How can a small protein fit a site where aromatic rings lie among acidic and basic side chains? It has to cover the oily patches without leaving buried polar groups short of partners. The target here is a bacterial VOC domain-containing protein, and the binder is a helical minibinder of 64 residues. All structures and binding outcomes below are computed predictions, not laboratory measurements.

Target sequence: MSGARIDYVELPSASAHELTRAFYQKAFGWSFAAYGPDYSAAELGAVSVGLQGDREEALSAPLPVVRVDDLDAAFDAVTKAGGHIAKPIFSFPGGRRFHFIDPGGNEIAVWVTA

Starting binder, the first working design: MVNPKAQEKLKKLLEAIANHKKKPISVEELHKRFQDVLKYIKDKDERRALIQHFIDAIREMLQR

Problem: Binder Q52, in helix 3, touches target Y8, V65 and W111 and hydrogen-bonds to R97. What does the swap Q52W do?

Solution: The variant is predicted to bind worse and is set aside. It has no reliable modelled placement, so its contacts are unknown. Tryptophan may be too bulky or lack suitable polar groups.

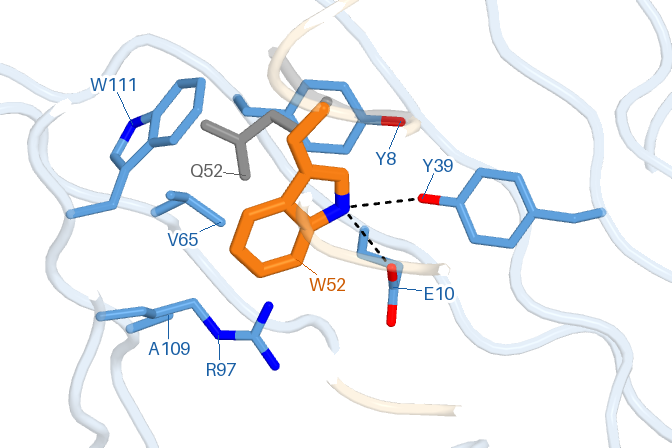
Q52W near target Y8, V65, R97 and W111, with the old side chain gray, the new one orange and target residues blue. Each close-up shows one of several predicted models, with close polar atoms joined by dashes; the text follows the consensus of the predictions, so the two can differ.

Problem: Binder D56, in helix 3, touches target W111 and forms a salt bridge with R67, close to acidic D7. How does D56N fare?

Solution: It is predicted to bind better and becomes the working design. Asparagine gives up the R67 and W111 contacts and hydrogen-bonds to D7. Relief of charge repulsion probably helps, together with the new bond.

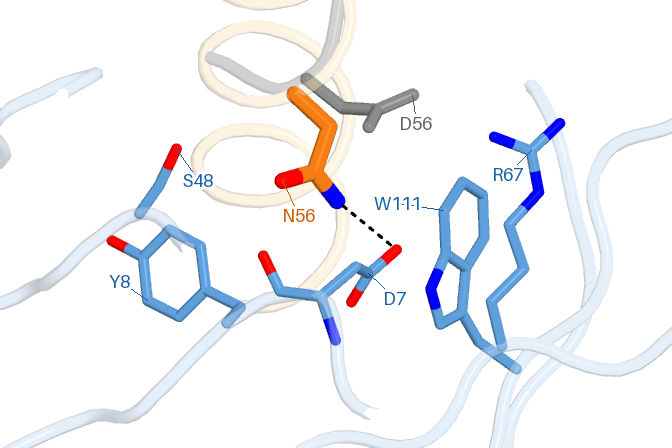
D56N beside target D7, S48, R67 and W111.

Problem: Binder I55, in helix 3, rests against target Y8, Y35, A41 and E43. What follows from I55V?

Solution: Predicted binding is better, and the swap stays. Valine touches the same residues, so these contacts do not explain the gain. A smaller side chain may simply fit more easily.

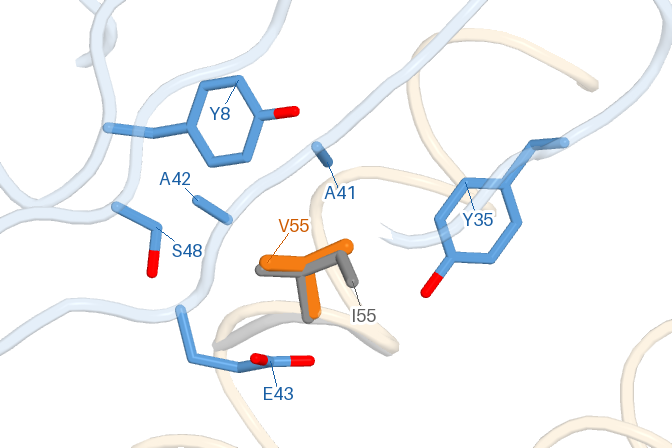
I55V among target Y8, Y35, A41 and E43.

Problem: Binder L38, in helix 2, currently has no consistent partner, while L50, in helix 3, touches target P93. What about L38Q/L50P?

Solution: This pair is predicted to bind far worse and is dropped. Q38 grazes target Y35 and P50 meets F92 and P93, while binder D45 and Q52 lose some contacts. Proline likely distorts helix 3, though neither swap is tested alone.

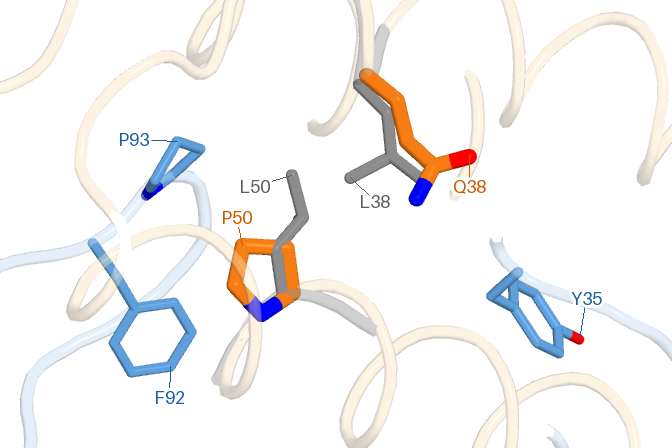
L38Q/L50P with target Y35, F92 and P93.

Problem: In helix 3, binder E46 lies against target F92, and L50 against P93. What does E46Q/L50T bring?

Solution: Better binding is predicted, and both swaps carry forward. Q46 keeps the F92 contact, T50 only brushes F92 and P93, and binder R59 gains contact with target S48. Removing a charge beside an aromatic ring may help, but the credit cannot be divided.

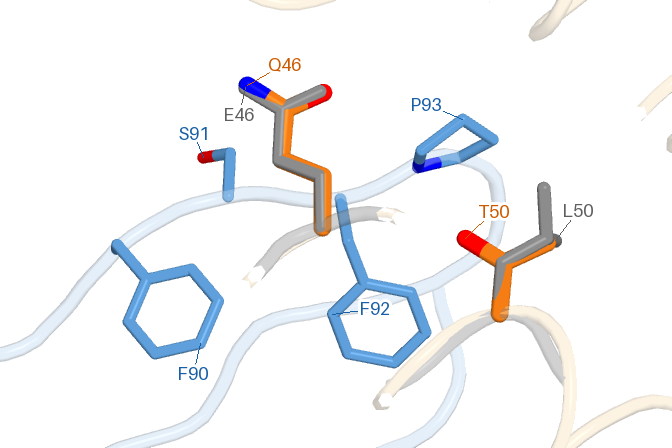
E46Q/L50T beside target F90, S91, F92 and P93.

Problem: Binder I41, in a loop, touches target P93. How does I41V compare?

Solution: Predicted binding is about the same, so I41 stays. Valine scarcely reaches P93, which suggests that this contact contributes little.

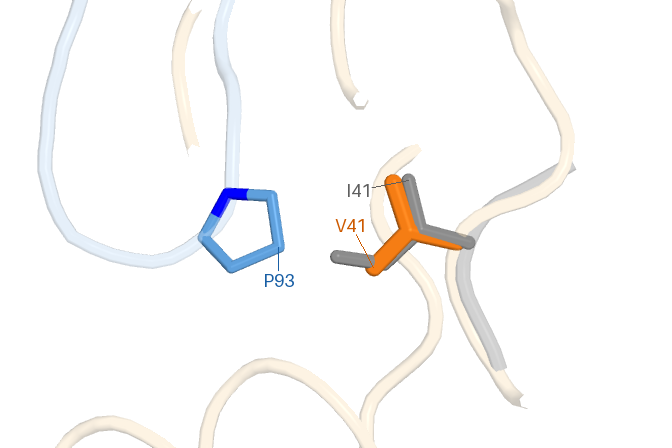
I41V next to target P93.

Problem: Binder F34, in helix 2, leans on target Y35. What happens with F34V?

Solution: The prediction hardly moves, and F34 remains. Valine still touches Y35, so an aromatic ring seems unnecessary here.

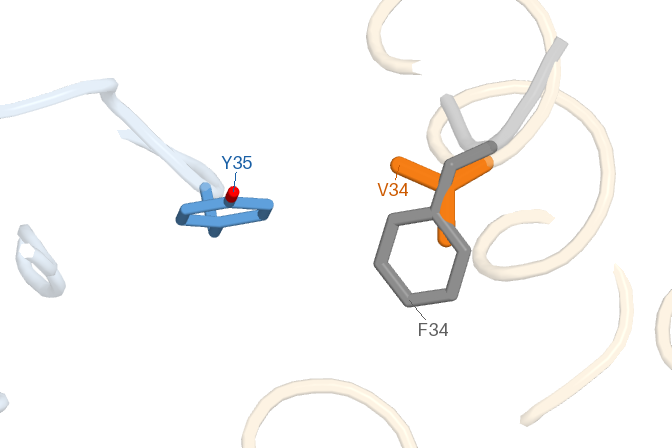
F34V next to target Y35.

Problem: Binder M1, at the chain's start, has no lasting target contact, and L10, in helix 1, touches target P93. What does M1S/L10F do?

Solution: The variant is predicted to bind better and becomes the working design. S1 also lacks a partner, while F10 covers both P93 and G94. The broader ring is a plausible cause, although the swaps are not separated.

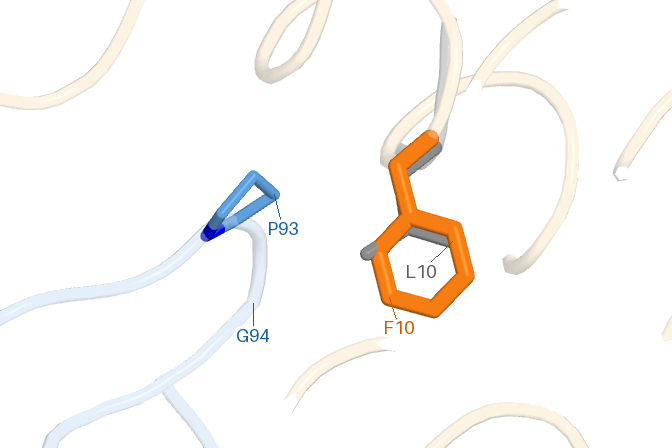
L10F beside target P93 and G94.

Problem: Binder I51, in helix 3, sits against target Y35 and Y39. How does I51H fare?

Solution: Worse binding is predicted, so I51 is retained. Histidine touches both tyrosines, but binder Q35 loses its hydrogen bond to the target A34 backbone, and binder K44 its salt bridge to target D54. A polar ring may suit this patch poorly and shift neighbouring contacts.

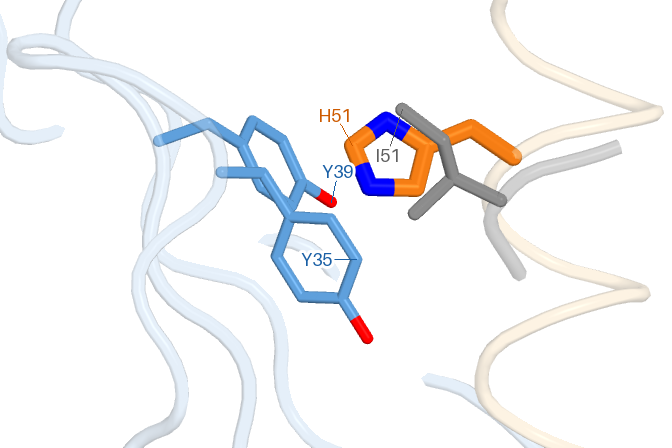
I51H with target Y35 and Y39.

Problem: Binder V2, in the opening loop, touches target S91, F92 and P93. Binder Q52 now touches target Y8 and hydrogen-bonds to E10, Y39 and R97. What comes of V2W/Q52I?

Solution: It is predicted to bind far worse and is discarded. W2 reaches only S91, and I52 touches Y8 and V65 without those hydrogen bonds. Stranded polar partners could explain both this result and Q52W, though V2W may share the blame.

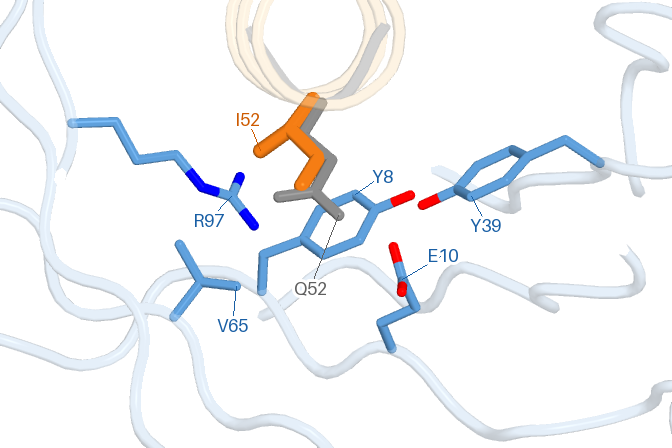
Q52I among target Y8, E10, Y39, V65 and R97.

Problem: Binder R59, in helix 3, lies along the target's E43 to V47 loop and hydrogen-bonds to S48 and the backbones of D7 and A46. With binder V2 still on target S91 to P93, what does V2S/R59K do?

Solution: Predicted binding is worse, and neither swap is kept. S2 has no stable contact, while K59 retains E43, L44 and the A46 bond but loses the D7 and S48 bonds. Lysine probably cannot replace arginine's spread of hydrogen-bond donors, but either swap could matter.

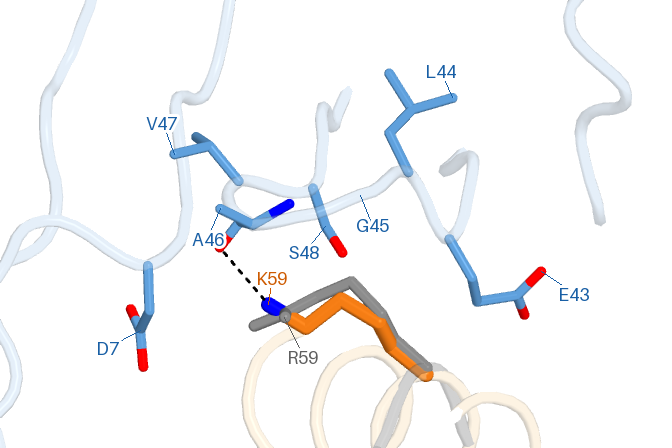
R59K near target D7, E43, L44, A46 and S48.

Problem: Binder N56 hydrogen-bonds to target D7 and S48, partners it shares with binder R59. How does N56S/R59I compare?

Solution: The pair is predicted to bind worse and is left behind. S56 bonds to target R67 and touches W111, while I59 meets E43, L44 and G45 without hydrogen bonds. Loss of the shared polar network is the likely cost.

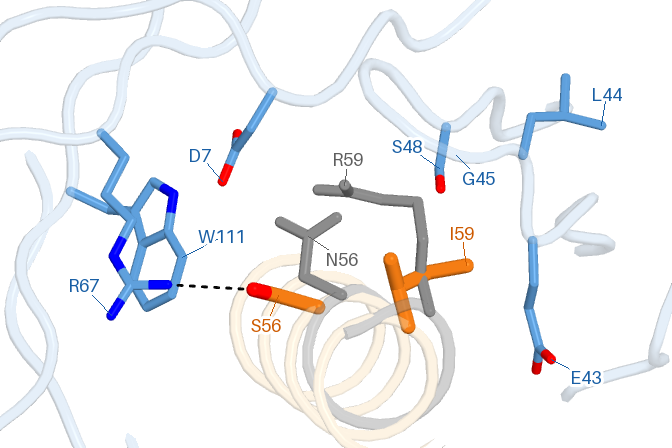
N56S/R59I with target D7, E43, S48, R67 and W111.

Problem: In the present working design, binder L38 touches target Y35. What about L38F?

Solution: Predicted binding is essentially unchanged, and L38 stays. Phenylalanine makes no persistent target contact, so this position appears to add little directly.

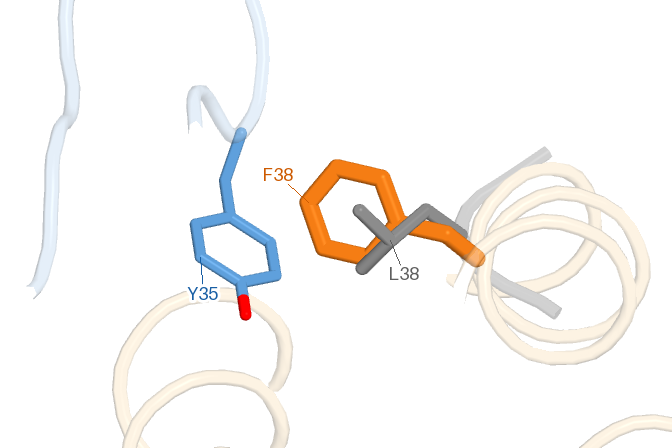
L38F with target Y35.

Problem: Binder E60, in helix 3, forms a salt bridge with target R67. What follows from E60K?

Solution: The variant is predicted to bind about as well, and E60 is retained. Lysine puts a positive charge near R67, so the contacts do not explain the tolerance. Water may screen these charges.

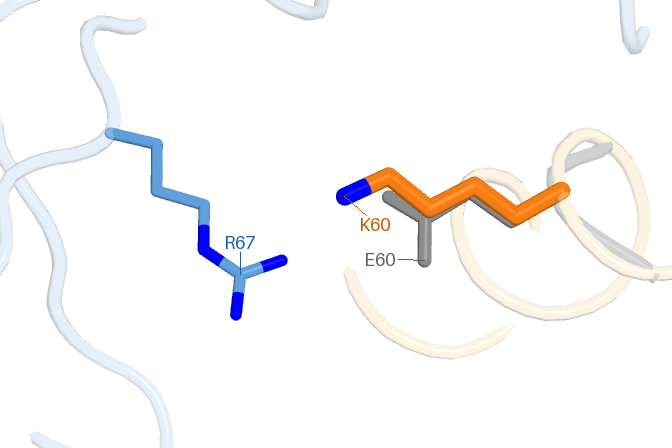
E60K next to target R67.

Problem: Binder F10 covers target P93 and G94. Binder R48, in helix 3, forms salt bridges with target E10 and E57 and bonds to the E57 backbone, close to positive R97. What does F10L/R48K do?

Solution: Binding is predicted to be worse, so the working design stands. L10 loses G94, and K48 keeps the E10 bridge but loses E57. Both losses may contribute.

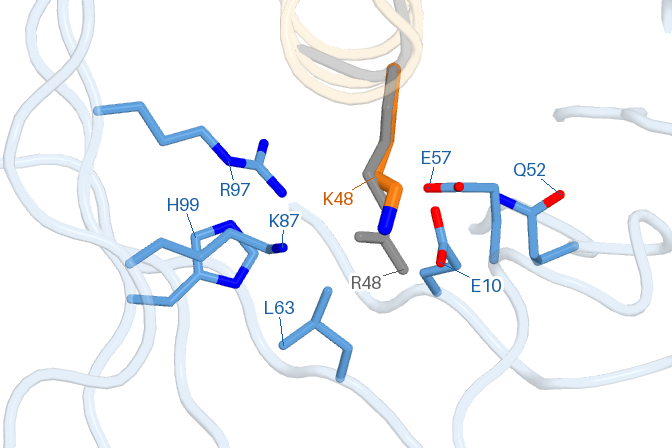
R48K among target E10, E57, K87 and R97.

Problem: Binder H31, in helix 2, touches target A33 and hydrogen-bonds to Y35. Binder D45, in helix 3, touches target F90 and pairs with K87, near acidic E57. How does H31R/D45S fare?

Solution: Little changes in predicted binding, and the pair is not adopted. R31 trades Y35 for a salt bridge with target E43, while S45 keeps F90 and sheds both the K87 bridge and the E57 repulsion. Gains and losses may cancel.

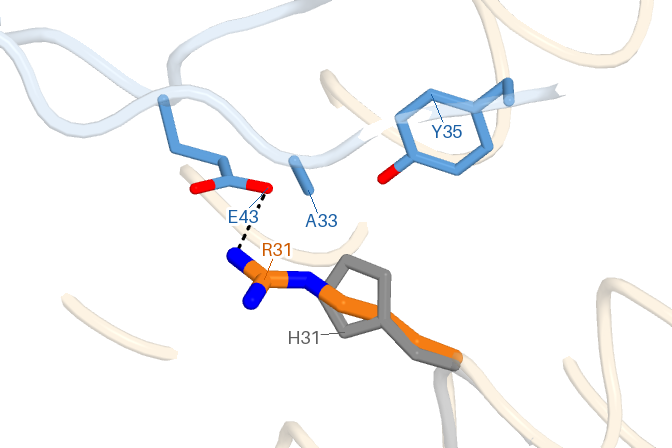
H31R beside target A33, Y35 and E43.

The best design overall carries M1S/L10F/E46Q/L50T/I55V/D56N and is predicted to bind far better than the start.

Final binder: SVNPKAQEKFKKLLEAIANHKKKPISVEELHKRFQDVLKYIKDKDQRRATIQHFVNAIREMLQR

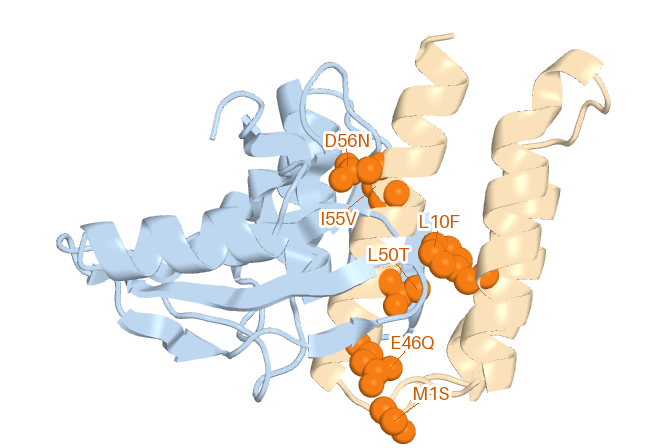
The final complex, with the target pale blue, the binder pale orange and side chains that differ from the start as orange spheres.

What does this target want from a binder? The predictions favor an interface carried by helix 3, with polar side chains matched to their partners. Binder Q52 offers an amide to target E10, Y39 and R97, and a neutral N56 suits target D7. Arginines at binder positions 48 and 59 appear useful for reaching several partners at once, though the evidence comes from paired swaps.

Against the target's tyrosines, the predictions favor aliphatic side chains, isoleucine at 51 and the smaller valine at 55. Around target F92 to G94, paired swaps point to binder V2, an aromatic F10, and uncharged Q46 and T50. Binder positions 31, 34, 38, 41, 45 and 60 each tolerate at least one replacement. The predictions argue against hydrophobic replacements at 52, histidine at 51, an acid at 56 and, probably, proline within helix 3.